Scientist: The target is an antibiotic biosynthesis monooxygenase from a Crocinitomicaceae bacterium: MSLTRIVKLSISSSEHLSFEQFFGENRKVILSFEGCKHVELLKSSGDVYFTYSIWDNETSLNAYRNSTPFERIWSKTKTFFSGKPEAWSLDKINYE

The starting binder is a nanobody: QVQLVESGGGLVQPGGSLRLSCVDSRSLVGIYDNNWYRQAPGKERELVAALMRGGIINYADSVKGRFTISRDNAKNTVYLQMRDLKPEDTAVYYCNLEDGGNLSNSPWGQGTQVTVSS

Here is the predicted structure of the unmutated complex.
Amino acid sequence: MSLTRIVKLSISSSEHLSFEQFFGENRKVILSFEGCKHVELLKSSGDVYFTYSIWDNETSLNAYRNSTPFERIWSKTKTFFSGKPEAWSLDKINYE
Amino acid sequence: QVQLVESGGGLVQPGGSLRLSCVDSRSLVGIYDNNWYRQAPGKERELVAALMRGGIINYADSVKGRFTISRDNAKNTVYLQMRDLKPEDTAVYYCNLEDGGNLSNSPWGQGTQVTVSS
Repeated sequence: MSLTRIVKLSISSSEHLSFEQFFGENRKVILSFEGCKHVELLKSSGDVYFTYSIWDNETSLNAYRNSTPFERIWSKTKTFFSGKPEAWSLDKINYE
Repeated sequence: QVQLVESGGGLVQPGGSLRLSCVDSRSLVGIYDNNWYRQAPGKERELVAALMRGGIINYADSVKGRFTISRDNAKNTVYLQMRDLKPEDTAVYYCNLEDGGNLSNSPWGQGTQVTVSS
């Protein structure tokens, strides 16, 4: 079963465009990882953003999170923060 | 709940130095990414320094050249050495350990106050 990963990021108001550009530059690197099915960035009307990604399983997500590309991307991402980040690994509930 | 204890804060004159410590009772300092954040009254919480488990170090521009993050895995402690302190550095300083962006097991400390005033 696939895994949905949501990360909530509070981004400094002066850094929105820089953060969006940085994410755009690295999105395909993330998507290239084995088991990554989807990656996107969602913006609220305020300073809150969500990254939304879909992975085959937690092993696939953890392989990315333990990688050198992740370490580079995440260390830079932190420089944009204006609050505590939060994240969730979720199972999709299907209604039919 | 919180297994992190910050210490080393206090009142210091401009130009002074302080060394903050963050002790982790779960021995995760050598395994997780190590972060220092700060929050001044009425301001947003901001990253001060990060020491990633793979060795990448990142500092906020406002503290580069003045602050140094380090760790002692044997003592389960991460440090923030602060030199040439300025009134603008006045804030509560929080340590945070993080498993490569896995924030569900990402403990925070209670914070330690640093006040820089003449």

How does it sit?

Colleague: With each chain numbered sequentially, CDR2 lies against the target helix carrying E71 and S75. Binder N35 and E98 hold target K78, while CDR3 reaches target R5, R65 and the P85–A87 stretch. Framework residues rest against target T79, S82 and K84. Every structure and outcome here is computed, with no laboratory measurement behind it.

Scientist: Take D33Q's site in CDR1, where aspartate grazes target K78, and G101 in CDR3, whose backbone bonds to target R5. Does D33→Q/G101→D raise, lower or preserve binding?

Colleague: It is predicted to lower it. Q33 hydrogen-bonds to target W74 and K78, and D101 forms a salt bridge with target R65. These gains may not repay losing the R5 bond and a negative charge near K78.

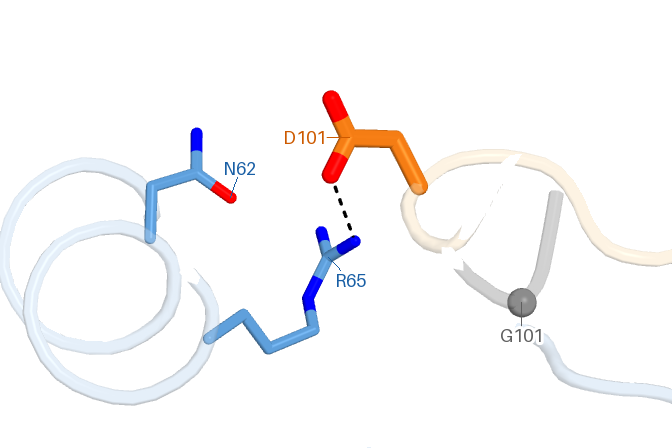
G101→D near target N62 and R65, with the old binder overlaid on the new pose, the old side chain gray, the new orange and target residues blue. Dashes in these pictures mark polar contacts in a single prediction; the text follows the consensus of the predictions, so the two can differ.

Scientist: In CDR2, R53 hydrogen-bonds to target N66, while CDR3's L103 lies against target P85, E86 and A87. What consequence does R53→Y/L103→V have?

Colleague: Predicted binding weakens. Valine keeps those three neighbours, but tyrosine gives up the N66 bond and only brushes target E71, which may explain the cost.

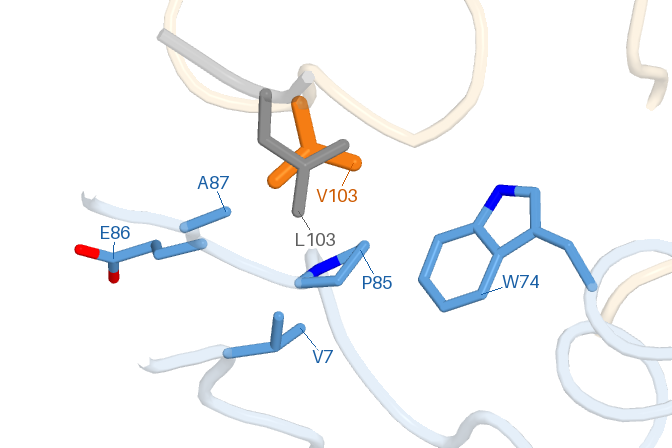
L103→V with target V7, W74 and P85–A87.

Scientist: The backbones of G54 and G101 bond to target E71 and R5, respectively. Does G54→Y/G101→Y hurt?

Colleague: Yes, in the prediction. Both bonds survive, and the rings add contacts with target N66 and E58. However, binder E98 no longer packs against target W74, so accommodating the rings may disturb the loops.

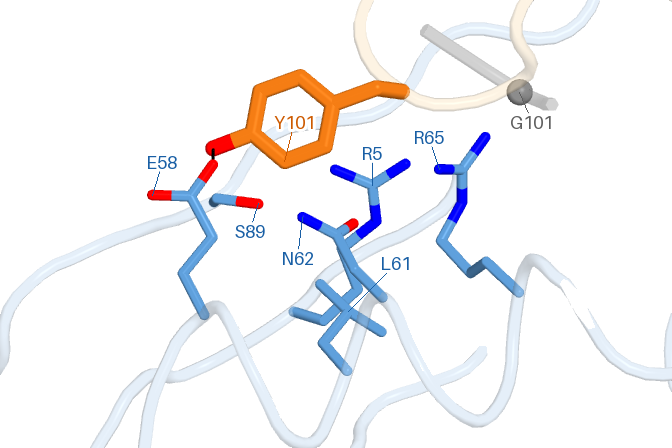
G101→Y near target R5, E58 and R65, with the old binder overlaid on the new pose.

Scientist: Back to R53, bonded to target N66, and L103, against target P85–A87. Briefly, R53→N/L103→I and binding?

Colleague: Computed binding is impaired. Isoleucine keeps leucine's contacts and adds target W74, but the N66 bond disappears again, perhaps because asparagine is too short.

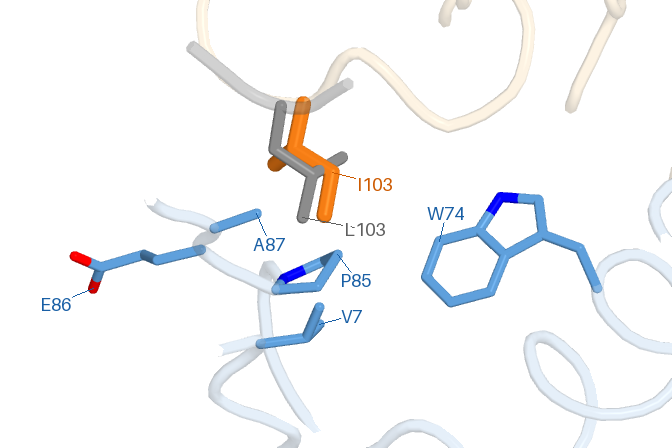
L103→I with target V7, W74 and P85–A87.

Scientist: In CDR3, E98 bonds to target W74 and pairs with target K78, and N102 leans on target R65. Which way does E98→V/N102→K move binding?

Colleague: Sharply down, by prediction, with no reliable pose. Valine cannot form the salt bridge, and lysine might repel R65. Either could be responsible.

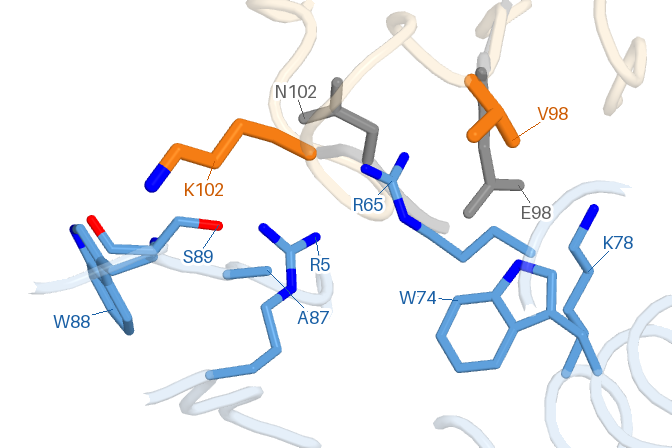
E98→V/N102→K overlaid on the earlier pose, near target R65, W74 and K78.

Scientist: G54 and G55 make backbone bonds to target E71, and G100 skims target R65 and F70. What follows from G54→I/G55→S/G100→I?

Colleague: Weaker modelled binding. I100 settles against R65 and F70, and I54 keeps its bond, but position 55 loses its own, as does binder G101 with target R5. The loops may need some of that glycine flexibility.

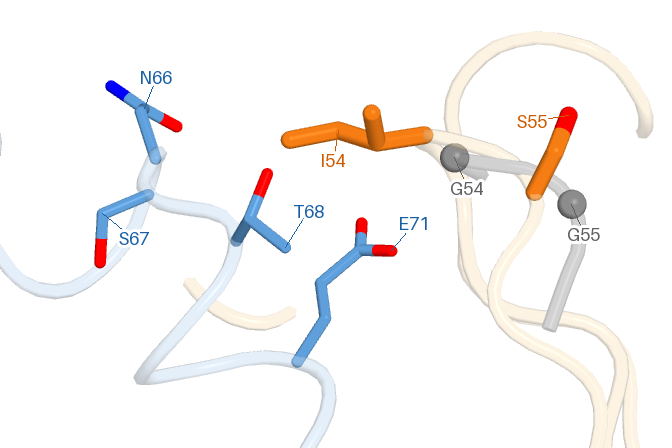
G54→I/G55→S beside target N66, S67, T68 and E71.

Scientist: N34 has no consistent partner, N58 grazes target S75, K76 and T79, and D99 grazes target R65. Does N34→T/N58→D/D99→E do harm?

Colleague: No, predicted binding is essentially unchanged. D58 bonds to S75 and meets T79, without evident benefit, while the other two stay peripheral. The starting design remains the incumbent.

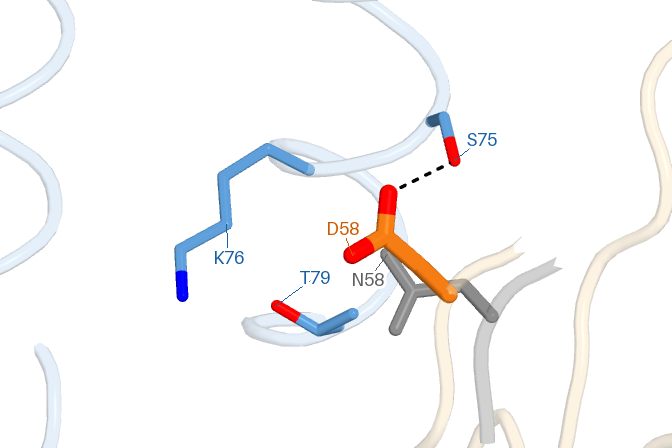
N58→D beside target S75, K76 and T79.

Scientist: And R53→K/N58→G, changing the arginine bonded to target N66 and the asparagine skimming target S75, K76 and T79?

Colleague: That improves predicted binding and becomes the incumbent. Lysine keeps the N66 bond, binder M52 gains target W74, and G100's backbone bonds to target R65. Removing the side chain at 58 may let CDR2 settle, though neither mutation is isolated.

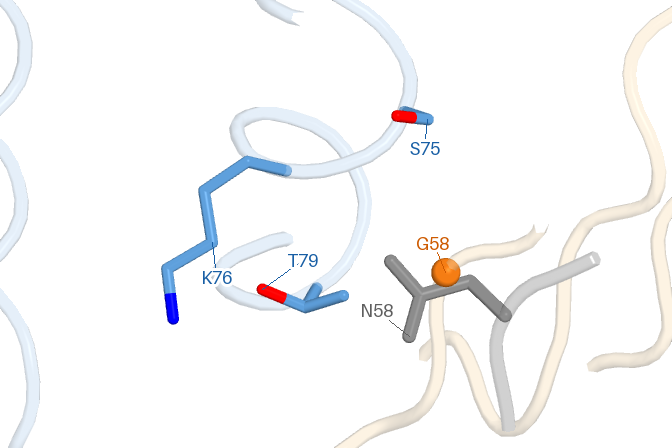
N58→G beside target S75, K76 and T79.

Scientist: A50 in CDR2 brushes target K78. The backbones of G100, G101 and S106 bond to target R65, R5 and K84, respectively. Is binding raised, lowered or preserved by A50→P/G100→N/G101→P/S106→N?

Colleague: The prediction lowers it greatly, and no dependable pose emerges. Proline restricts the backbone and lacks an amide hydrogen, so either proline could distort the binding surface.

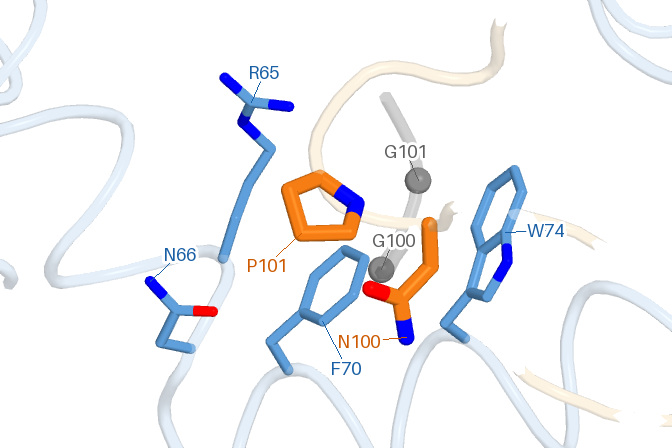
G101→P/G100→N with target R65, N66, F70 and W74.

Scientist: G101 still has its backbone bond to target R5, and S104 has no regular partner. What does G101→L/S104→N do?

Colleague: Binding is predicted to strengthen, making this the incumbent. L101 trades the R5 bond for packing against target R65. N104 rests on target E86 and bonds to the backbone of target A87, plausibly securing CDR3 against that strand.

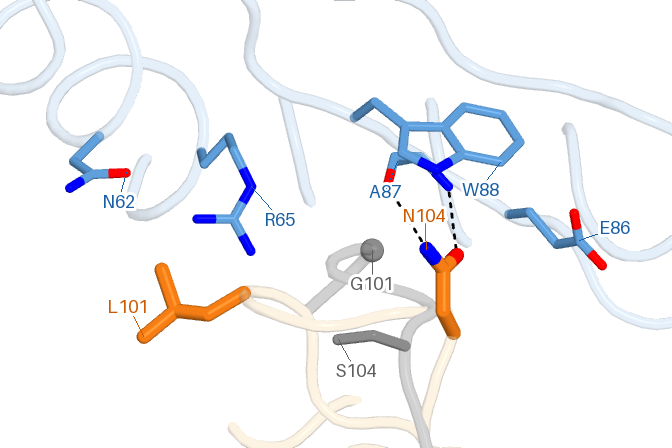
G101→L/S104→N near target R65, E86 and A87, with the old binder overlaid on the new pose.

Scientist: N96 lightly touches target K84, while G100 and S106 make backbone bonds to target R65 and K84. Is N96→S/G100→K/S106→T harmful?

Colleague: Yes, it hurts predicted binding. K100 gains a salt bridge with target E71, but S96 loses contact and binder L103 leaves target E86 and A87. That lost packing may outweigh the new charge pair.

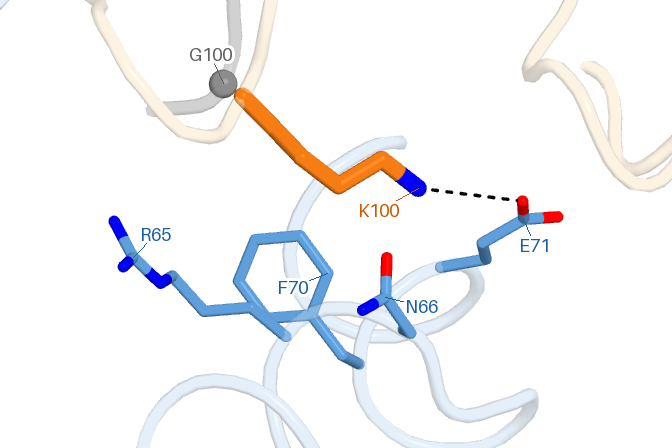
G100→K with target R65, N66, F70 and E71.

Scientist: G55 now only grazes target E71, I56 lies against target E71 and R72, N96 brushes target K84, and L103 covers target P85–A87. In short, G55→R/I56→L/N96→V/L103→M?

Colleague: Predicted binding is severely impaired, with no trustworthy pose. Arginine might crowd the CDR2 turn, but four simultaneous mutations leave the cause open.

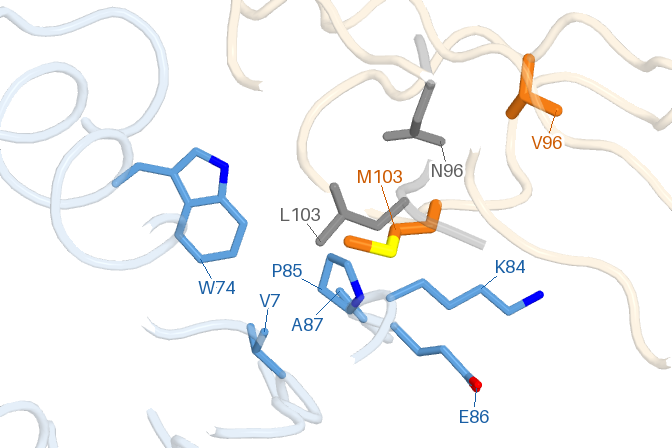
L103→M/N96→V with target W74 and K84–A87.

Scientist: I56 contacts target E71 and R72, G100's backbone and L101's side chain meet target R65, and N102 now has no steady partner. Where does I56→V/G100→P/L101→G/N102→D take binding?

Colleague: Up, in the prediction, so all four carry forward. V56 adds a backbone bond to E71. P100 packs against target R65 and F70 and makes a backbone bond to target R5, while G101 and D102 contribute little contact. Proline may hold CDR3 in a suitable shape.

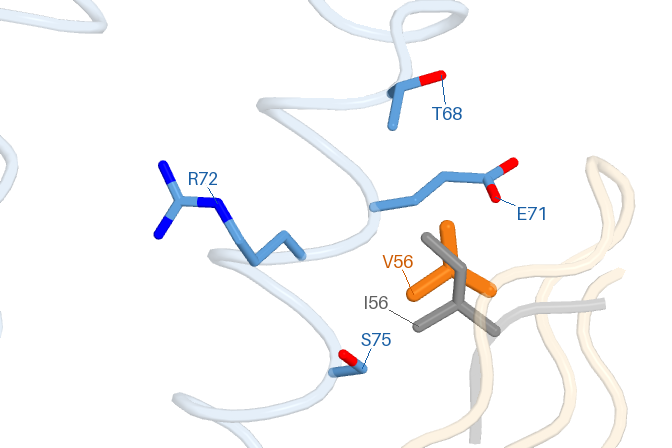
I56→V with target T68, E71, R72 and S75.

Scientist: K53 bonds to target N66, E98 to target W74 and K78, and P100 meets target R5, R65 and F70. L103 spans target W74 and P85–A87. What is the consequence of K53→V/E98→D/P100→V/L103→G?

Colleague: Weaker computed binding. D98 keeps the K78 salt bridge, but the bonds to N66, W74 and R5 go. Glycine gives up leucine's packing, and binder N104 releases the target strand, a plausible source of the decline.

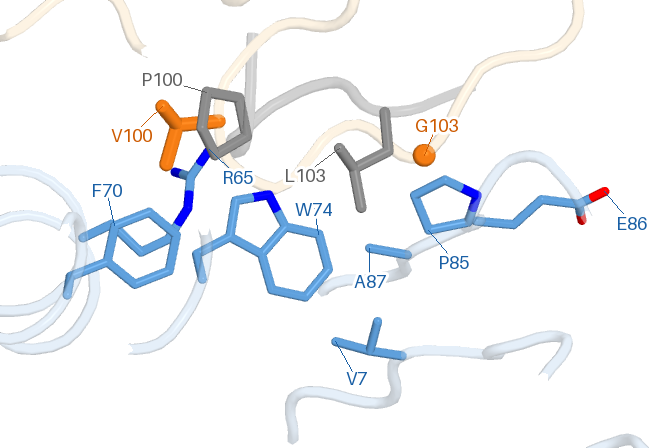
P100→V/L103→G with target R65, F70, W74 and P85–A87.

Scientist: Does E98→D/D99→T hurt? E98 holds target W74 and K78, and D99 has no lasting contact.

Colleague: No, modelled binding is about the same, and the incumbent stays. Aspartate loses the W74 bond but keeps the K78 salt bridge, suggesting that charge matters more than length here.

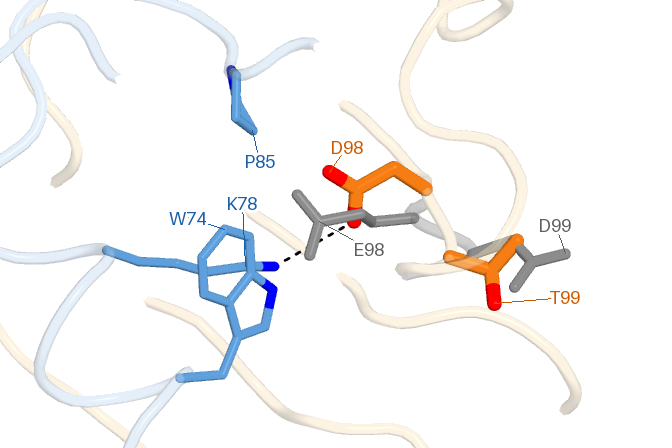
E98→D/D99→T near target W74, K78 and P85.

Scientist: A50 skims target S75 and K78, M52 lies on target E71, W74 and S75, G54 bonds to E71, and L103 spans target W74 and P85–A87. Your short answer on A50→W/M52→Q/G54→K/L103→Y?

Colleague: It impairs predicted binding, despite new contacts. W50 and Q52 bond to S75, K54 to target N66, and Y103 reaches target V7. But position 52 leaves W74, and binder G54's and V56's backbone bonds to E71 vanish. The added bulk may spoil the fit.

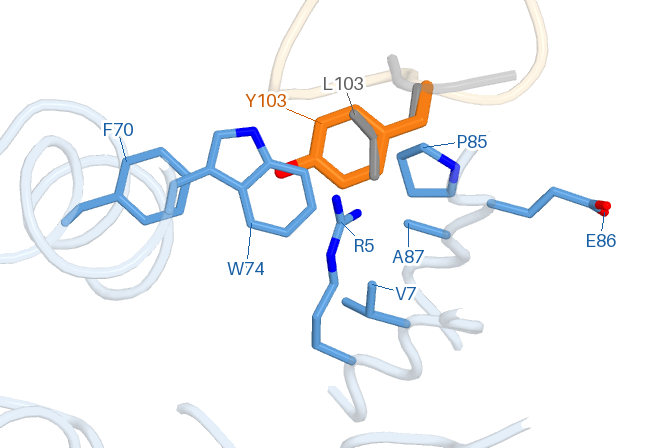
L103→Y with target V7, F70, W74 and P85–A87.

Scientist: M52 rests on target E71, W74 and S75, and P100 engages target R5, R65 and F70. Does binding rise, fall or hold with M52→I/P100→G?

Colleague: It is predicted to fall steeply, leaving no reliable pose. Earlier incumbents had glycine at 100, which casts suspicion on branched isoleucine replacing flexible methionine. The surrounding loop has changed since then, however, so proline's loss could matter too.

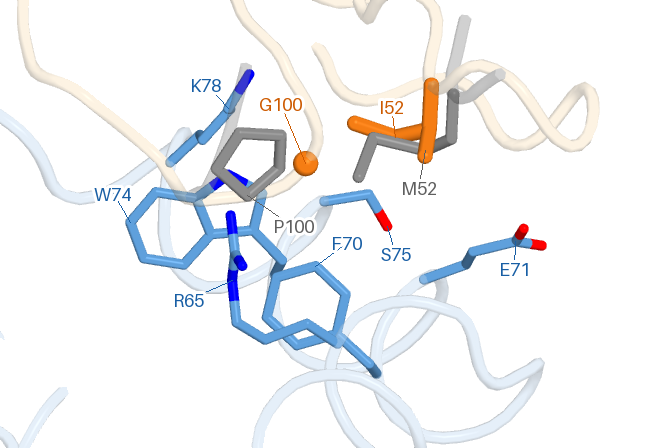
M52→I/P100→G with target R65, F70, E71, W74 and S75.

Scientist: V56 bonds to target E71 and touches target R72, E98 holds target W74 and K78, and G101 grazes target R5 and R65. What results from V56→D/E98→D/G101→S?

Colleague: Stronger predicted binding, and a new incumbent. D98 keeps its salt bridge, binder D33 also pairs with K78, and binder Y37 bonds to the backbone of target G83. These gains may help, although they also appeared in a weaker variant. S101 only brushes R65, and D56 sits near the like-charged E71, so the contacts do not fully explain the improvement.

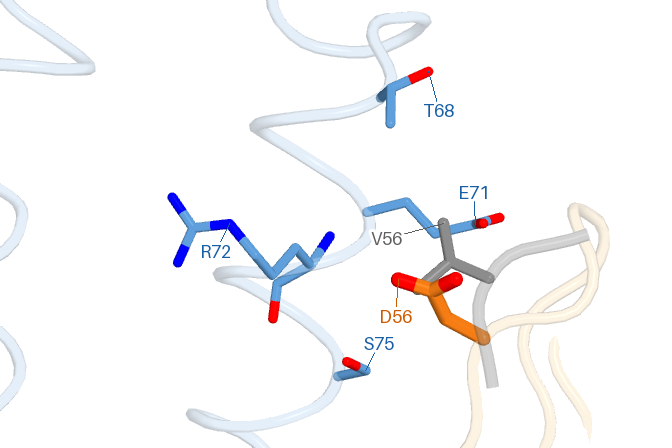
V56→D with target T68, E71, R72 and S75.

Scientist: Which design is best overall?

Colleague: This last incumbent, with a confidently modelled interface and far better predicted binding than the start. It carries R53→K/I56→D/N58→G/E98→D/G100→P/G101→S/N102→D/S104→N, and its sequence is: QVQLVESGGGLVQPGGSLRLSCVDSRSLVGIYDNNWYRQAPGKERELVAALMKGGDIGYADSVKGRFTISRDNAKNTVYLQMRDLKPEDTAVYYCNLDDPSDLNNSPWGQGTQVTVSS

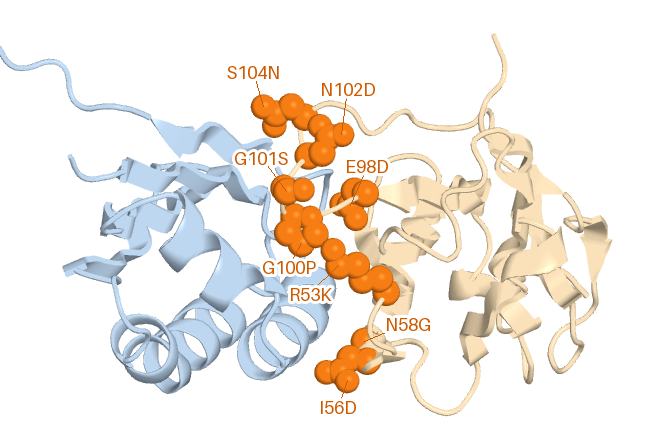
The final complex, with the target pale blue, the binder pale orange and side chains that differ from the start as orange spheres.

Scientist: So what does this target want from a binder?

Colleague: The predictions favor surrounding target K78 with acids at binder positions 33 and 98 and a hydrogen-bonding N35. Against the target helix, they favor flexible, hydrophobic M52 near W74 and glycine at 54, bonded to E71. Position 53 does best with a long, basic side chain, although its bond to target N66 is absent from the final design.

In CDR3, they favor proline at 100 against target R65 and F70, leucine at 103 against target W74, P85 and E86, and asparagine at 104 bonding to target A87. Framework Y37, E44, L47 and W108 support the interface along target K78 and F81–K84.

Variants that remove the acid at 98, enlarge 54 or 55, or replace M52 or L103 all have weaker predicted binding. Those mutations always come with others, so individual blame is uncertain. Avoid adding bulk or charge pairs at the expense of existing packing, since extra contacts often accompany a poorer prediction.